User: The target is an ABM domain-containing protein from Campylobacter: MVGFYVNVKLKAGCEAKFEEILKEIVPASRKDKGCISYECGVVAGTQREYCFMESWENLESQKEHMKSAHMVKNAAALEACKESQEVKIINFVSVKE
The starting antibody Fv is: VH: QVQLQESGPGLVKPSETLSLTCTVSGFSINNYALHWVRQAPGKGLEWLGVILGPVYIEYNTPFTSRLTISVDTSKNQFSLKLSSVTAADTAVYYCARGGMRPFDHWGQGTLVTVSS VL: EIVLTQSPDFQSVTPKEKVTITCRASQSVGTRLHWYQQKPDQSPKLLIKHASILESGIPSRFSGSGSGTDFTLTINSLEAEDAATYYCQQGLEPPYTFGQGTKLEIK

Co-folded model of the target and the binder:
């Protein structure tokens, strides 16, 4: 299981457009093969900082997700909203209940 | 400011290992995809490989047996090692930052000549 | 591997003319196609990202269009400083291949 935590700072005025794109890509990404969870939200205390919080069965599943119709279709529109972006790849600690 | 700088020997003998280091500043090396690209004299750009953190690594198919890309987070550096070089490996070698975006920052390039 | 084929390989152009460079991908890359400018003895410089988005600091005379397999870089009014080699590059999947390049010279 691997996580992708992607911090995105938006250009001013892009919030509504970005969130409209999320309405398509978040539900579709949850259905991608190997997706365990897929969420995006605004960082508390900010107006234009967002975080994608994703977990995948393996790196191959995430690579295929990036080639999915919903991600390819929306790539340019998402990039037009972004001022900057940082990625953290997460190896989850194994924890039993 | 974001900067990338290649360093290493400009001359390497055939059959030896070409070793280059890219020193970066102005960003955290683990938060961006980091690439090596080369350009033989008078030729086009050839993508060699990428590293994103120590866990995501891809190499161009012809290089999978000879190429190693690694990162040293403590020095904010990433490195290329290309083993068993021939004259065909003579090129300008660039390091570049890609992330989830295209290659937005490039090093100045360093010429490596493979010659007896 | 996704092969990118540019056209033309070389073009001699007059200042103020409109210049069009094409890039064809061997399979669809969606809009993950990027354009770079490289002047002699310099590193490549990003011009256009995601087929049509102008990089910050790049003059508005540069534009890009296309999706899928067919892409175009346009310089609407060529300046002398635009003499360079131009490369397309696909960002869909490794290997992140480049086109063979298009060299522009001023007449």
């Amino acid at each position: 299981m691997v996580g992708f935590y992607v911090n995105v700072k938006l250009k001013a005025g892009c919030e509504a457009k970005f969130e409209e794109i999320l309405k398509e890509i978040v539900p579709a990404s949850r259905k991608d093969k190997g997706c365990i969870s897929y969420e995006c939200g605004v960082v508390a205390g900010t107006q234009r900082e967002y975080c994608f919080m994703e977990s995948w069965e393996n790196l191959e599943s995430q690579k295929e997700h990036m080639k999915s119709a919903h991600m390819v279709k929306n790539a340019a529109a998402l990039e037009a909203c972004k001022e900057s972006q940082e990625v953290k790849i997460i190896n989850f600690v194994s924890v039993k209940e | 400011q974001v900067q990338l700088q290649e360093s290493g020997p400009g001359l390497v003998k055939p059959s030896e290992t070409l070793s280059l280091t890219c020193t970066v500043s102005g960003f955290s090396i683990n938060n961006y995809a980091l690439h090596w690209v080369r350009q033989a004299p008078g030729k086009g750009l050839e993508w060699l490989g990428v590293i994103l953190g120590p866990v995501y690594i891809e190499y161009n198919t012809p290089f999978t047996s000879r190429l190693t890309i690694s990162v040293d987070t403590s020095k904010n550096q990433f490195s290329l090692k290309l083993s068993s070089v021939t004259a065909a490996d003579t090129a300008v070698y660039y390091c570049a930052r890609g992330g989830m975006r295209p290659f937005d920052h490039w090093g100045q390039g360093t010429l490596v000549t493979v010659s007896s | 591997e996704i092969v990118l084929t540019q056209s033309p390989d070389f073009q001699s152009v007059t200042p103020k003319e409109k210049v069009t460079i094409t890039c064809r991908a061997s399979q669809s890359v969606g809009t993950r196609l990027h354009w770079y400018q490289q002047k002699p003895d310099q590193s490549p410089k990003l011009l256009i990202k995601h087929a049509s988005i102008l990089e910050s600091g790049i003059p508005s005379r540069f534009s890009g269009s296309g999706s899928g397999t067919d892409f175009t870089l346009t310089i609407n009014s060529l300046e002398a400083e635009d003499a360079a080699t131009y490369y397309c590059q696909q960002g869909l999947e490794p290997p992140y291949t480049f086109g063979q390049g298009t060299k522009l010279e001023i007449k």
How does it sit on the target?

Model: All structures and binding outcomes here are computed, not measured. Numbering runs sequentially along each chain, with HC and LC marking the binder's heavy and light chains.

HC Asn31, Tyr32, Leu52 and Val55 line the target strand from Gln85 to Ile89. LC His50 and Ile53 cover a helical patch around target Ala76. Salt bridges join HC Glu58 to target Lys63, LC Glu93 to target Lys67, and both HC Arg101 and LC Lys49 to target Glu79. This is our first working design.

User: Could HC Y56D weaken the interaction?

Model: Yes, it is predicted to weaken it greatly. In CDR-H2, Tyr56 rests against target Leu59, whereas the mutant has no reliable pose. A short, charged aspartate probably makes a poor partner for that hydrophobic side chain.

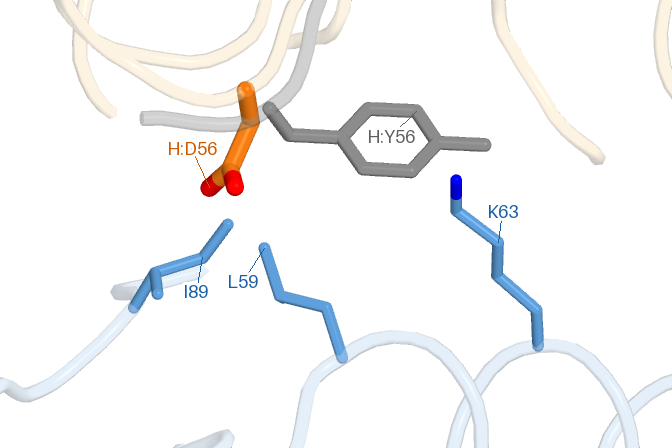
HC Y56D overlaid on the earlier pose, with the old side chain gray, the new one orange, and target Leu59, Lys63 and Ile89 blue. These views use one predicted model apiece and draw its polar contacts as dashes; the description keeps to bonds found in a majority of the models.

User: If HC N31D were built, would it beat the working design?

Model: Probably not; it is predicted to fall far short. Asn31 in CDR-H1 hydrogen-bonds to target Glu86 and pairs backbones with Val87. The mutant cannot be placed confidently, perhaps because aspartate repels that glutamate.

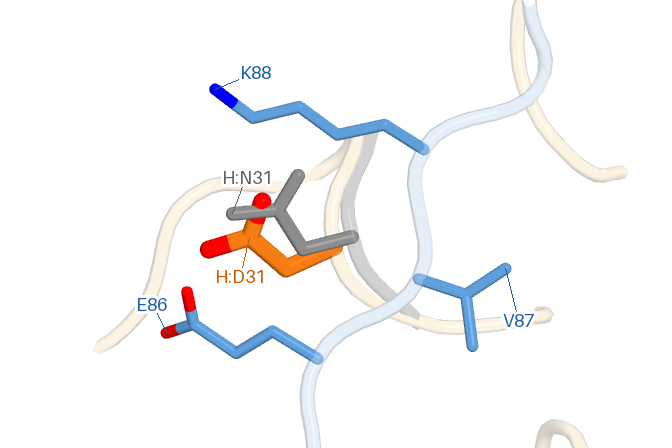
HC N31D on the earlier pose, beside target Glu86, Val87 and Lys88.

User: Is HC N30Y expected to increase affinity?

Model: No, a large decrease is expected. Asn30 in CDR-H1 only grazes target Val87, and the mutant's placement is uncertain. So slight a contact does not explain the loss.

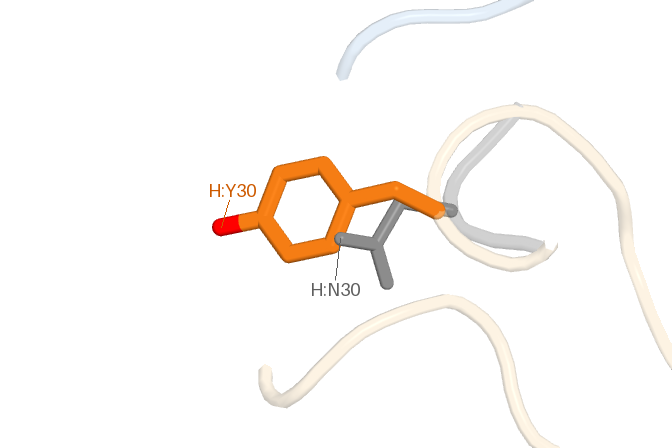
HC N30Y on the earlier pose, with no target residue near enough to draw.

User: Might LC H50Y weaken binding?

Model: Yes, modelled binding drops sharply. His50 in CDR-L2 lies against target Ala75, Ala76 and Glu79. Tyrosine yields no dependable pose, and its larger ring may not fit so close to the helix.

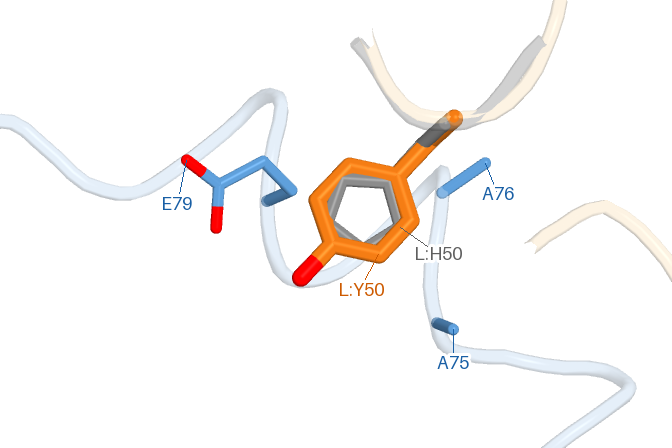
LC H50Y beside target Ala75, Ala76 and Glu79.

User: Would an LC L92A mutant outdo the working design?

Model: Probably not; its predicted binding is far worse. Leu92 in CDR-L3 leans on target Lys67. No clear pose emerges with alanine, which is plausibly too short to cover the lysine's hydrocarbon stem.

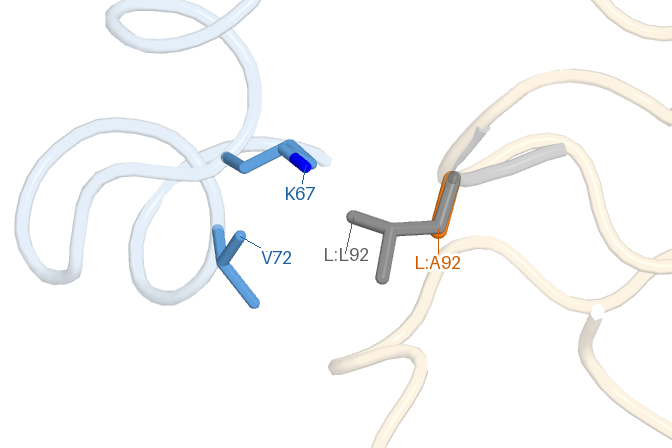
LC L92A on the earlier pose, near target Lys67 and Val72.

User: Should LC G30T raise affinity?

Model: No, a steep fall is expected. Gly30 in CDR-L1 just brushes target Val72, and the mutant has no trustworthy placement. The loop may need glycine's small size or backbone freedom.

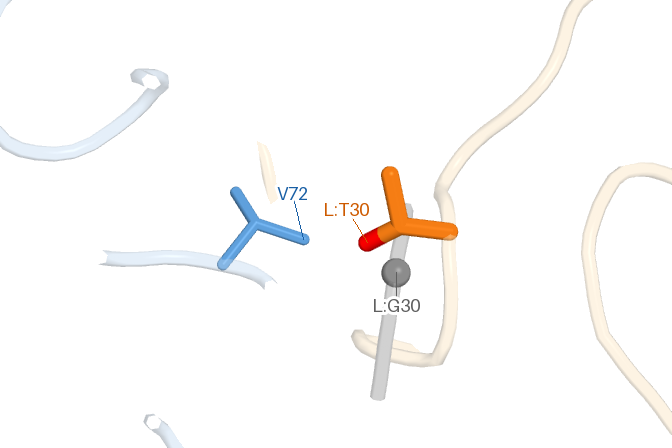
LC G30T beside target Val72.

User: Could LC H50E loosen the interaction?

Model: Yes, severely, according to the prediction. Histidine's fit against target Ala75, Ala76 and Glu79 gives way to an uncertain pose. Repulsion from Glu79 may contribute, but neutral tyrosine also fares badly, suggesting that histidine's shape matters.

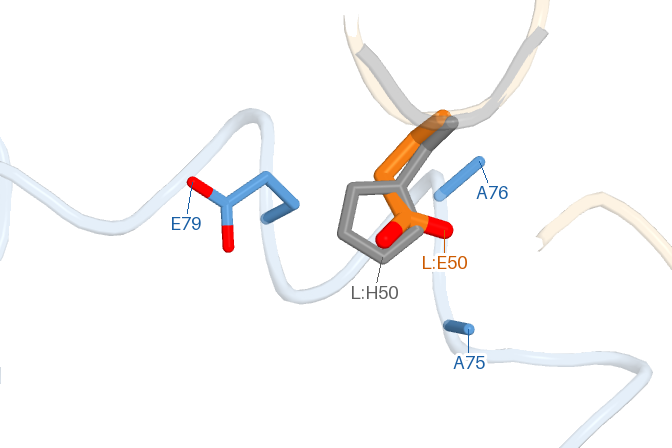
LC H50E on the earlier pose, facing target Ala75, Ala76 and Glu79.

User: Assuming LC G30R were made, would it bind better?

Model: Probably not; it is computed to be much worse. Glycine's faint touch on target Val72 is replaced by no convincing arrangement. With both threonine and arginine disfavored, limited room or backbone strain seems likelier than charge alone.

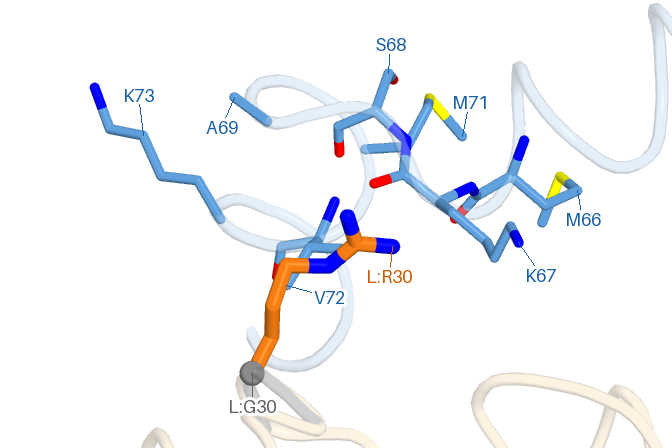
LC G30R on the earlier pose, with target residues including Met66, Lys67 and Val72.

User: Is higher affinity expected from LC L92Q?

Model: No, much lower affinity is expected. Leucine contacts target Lys67, while the mutant cannot be positioned reliably. Glutamine has the length alanine lacks but is polar, so this site seems to need hydrophobic bulk.

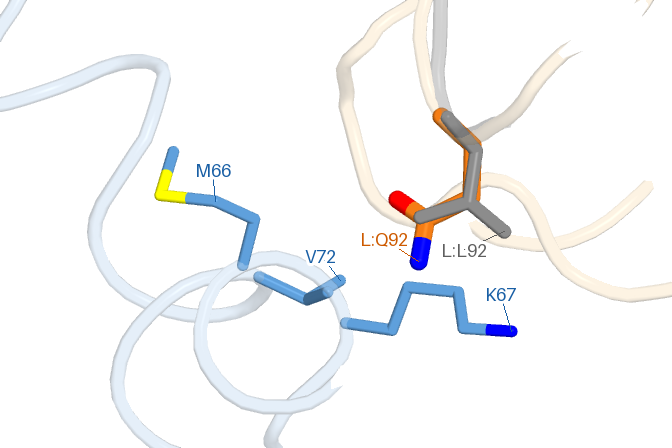
LC L92Q on the earlier pose, near target Met66, Lys67 and Val72.

User: Could HC G99N weaken the interaction?

Model: Unlikely; it is predicted to strengthen it. Gly99 in CDR-H3 has no stable target contact. Asparagine nestles against target Gln85 and forms hydrogen bonds with it, including to its backbone, while HC Leu52 gains contact with target Val87. This probably secures the strand better, and the substitution joins the working design.

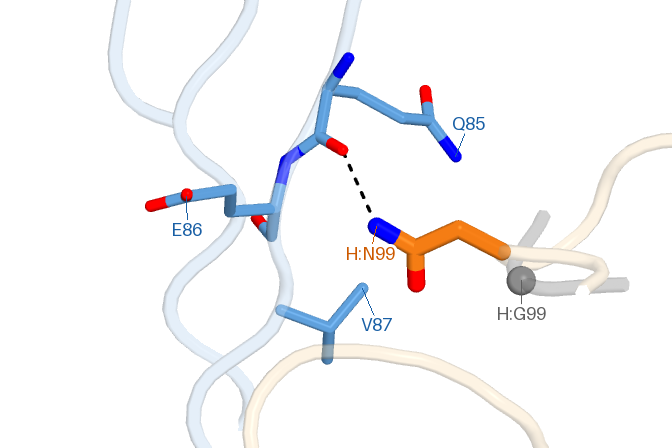
HC G99N beside target Gln85, Glu86 and Val87.

User: Would adding LC E93Q beat this new working design?

Model: Probably not; it is predicted to trail badly. Glu93 in CDR-L3 forms a salt bridge with target Lys67, and the mutant lacks a credible pose. Glutamine is similar in size but neutral, which points to the charge as important.

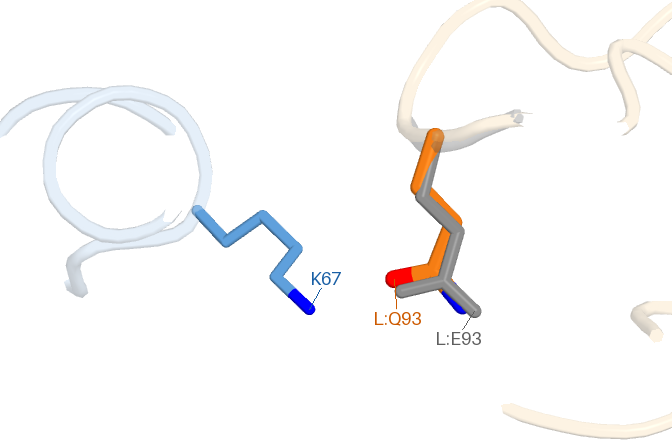
LC E93Q on the earlier pose, beside target Lys67.

User: Is HC Y32F expected to improve affinity?

Model: No, a large loss is expected. Tyr32 in CDR-H1 touches target Glu86 and hydrogen-bonds to the backbone of Gln85. The mutant's pose is unresolved, and phenylalanine's missing hydroxyl is a possible cause.

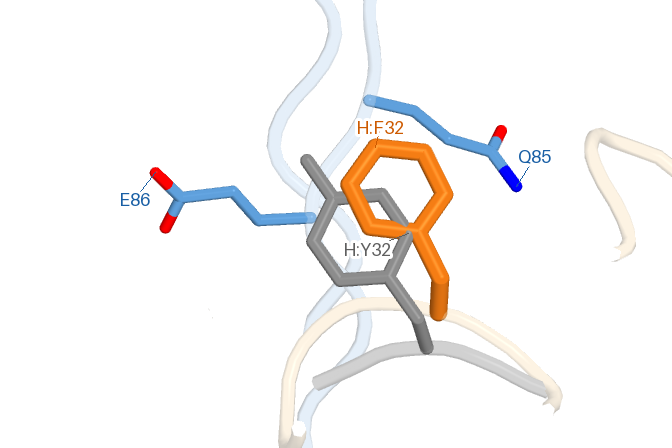
HC Y32F beside target Gln85 and Glu86.

User: Might HC N31S weaken binding?

Model: Unlikely; modelled binding improves. In the working design, Asn31 contacts target Glu86 and pairs backbones with Val87. Serine keeps both interactions and adds a hydrogen bond to the Val87 backbone, although HC Arg101 loses contact with target Gln85. A small, neutral donor appears to suit this strand, unlike aspartate. The substitution is kept.

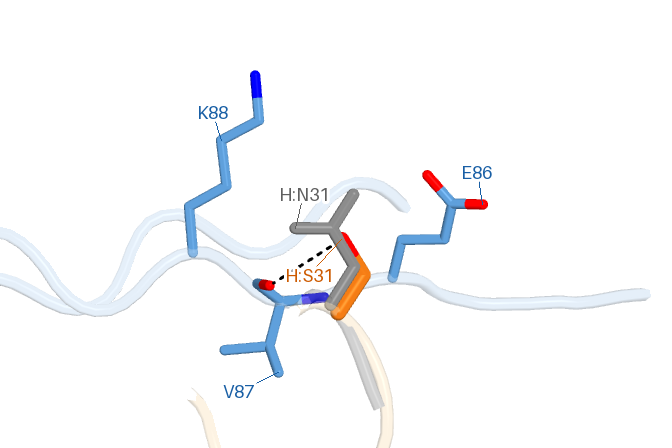
HC N31S beside target Glu86, Val87 and Lys88.

User: If LC R32L were built, would it surpass the working design?

Model: Most likely, yes; it is predicted to bind better. Arg32 in CDR-L1 hydrogen-bonds to the backbone of target Met66 and touches Ala75. Leucine gives up that bond and sits against target Val72 and Ala75, plausibly a better match for this nonpolar patch. It is carried forward.

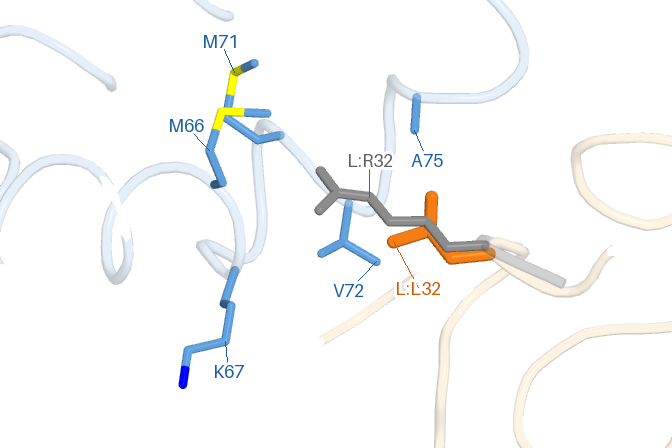
LC R32L with target residues including Met66, Val72 and Ala75.

User: Is HC P102Y expected to increase affinity?

Model: Yes, an increase is expected. Pro102 in CDR-H3 makes no lasting target contact, whereas tyrosine reaches target Glu79, packing against it and forming a hydrogen bond. That apparently outweighs two losses: LC Leu32 leaves target Ala75, and HC Tyr32 loses its bond to target Gln85. The working design takes this substitution too.

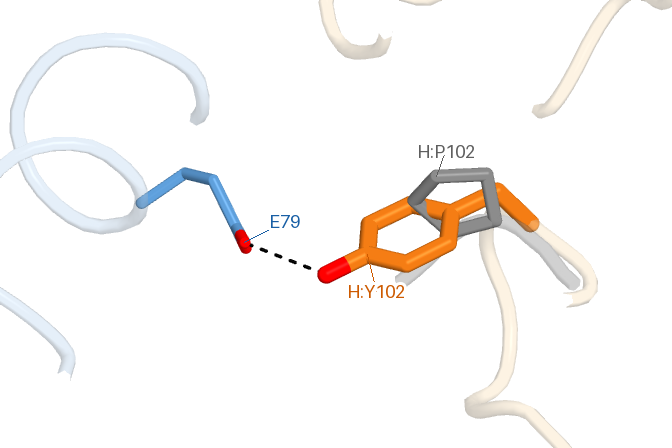
HC P102Y beside target Glu79.

User: Could HC A33G weaken the interaction?

Model: Unlikely; predicted binding stays about the same. Neither residue at this CDR-H1 position engages the target consistently, so the working design keeps alanine.

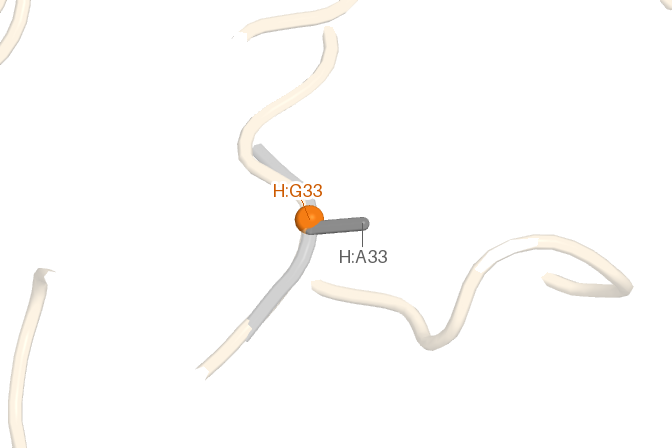
HC A33G, with no target residue near enough to draw.

User: Which design comes out best overall?

Model: The one combining HC N31S, G99N and P102Y with LC R32L. It has a confidently modelled interface and is predicted to bind far better than the start.

Its sequence is: VH: QVQLQESGPGLVKPSETLSLTCTVSGFSINSYALHWVRQAPGKGLEWLGVILGPVYIEYNTPFTSRLTISVDTSKNQFSLKLSSVTAADTAVYYCARGNMRYFDHWGQGTLVTVSS VL: EIVLTQSPDFQSVTPKEKVTITCRASQSVGTLLHWYQQKPDQSPKLLIKHASILESGIPSRFSGSGSGTDFTLTINSLEAEDAATYYCQQGLEPPYTFGQGTKLEIK

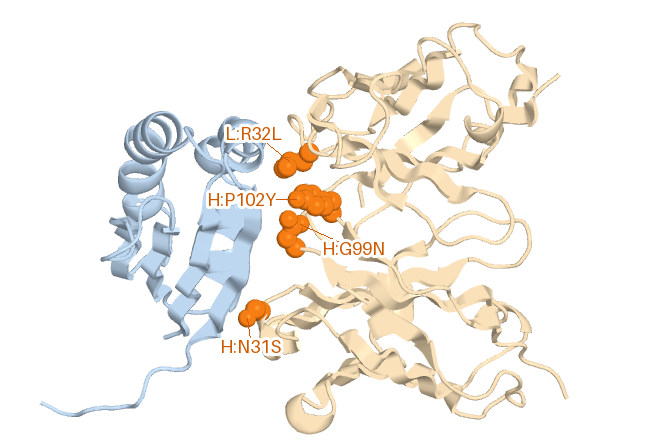
The final complex, with the target pale blue, the binder pale orange, and side chains that differ from the start as orange spheres.

User: What does this target want from a binder?

Model: Along the target strand, the predictions favor a small, neutral hydrogen-bonding residue at HC 31, tyrosine at HC 32, and hydrophobic HC Leu52 and Val55 over target Ile89. They also prefer asparagine to glycine at HC 99. However, neither HC Asn99 nor Tyr32 keeps its bonding to target Gln85 in the final model, so those bonds are incomplete explanations.

On the helices, they favor nonpolar LC Leu32 against target Val72, LC His50 and Ile53 over the alanine patch, and HC Arg101 against target Met66. Charged target residues get both packing and a polar partner: Lys63 from HC Tyr56 and Glu58, Lys67 from LC Leu92 and Glu93, and Glu79 from HC Tyr102 and LC Lys49.

The predictions argue against acids at HC 31, HC 56 or LC 50, tyrosine at HC 30 or LC 50, and phenylalanine at HC 32. They also disfavor enlarging LC Gly30, making LC Leu92 smaller or polar, and neutralizing LC Glu93.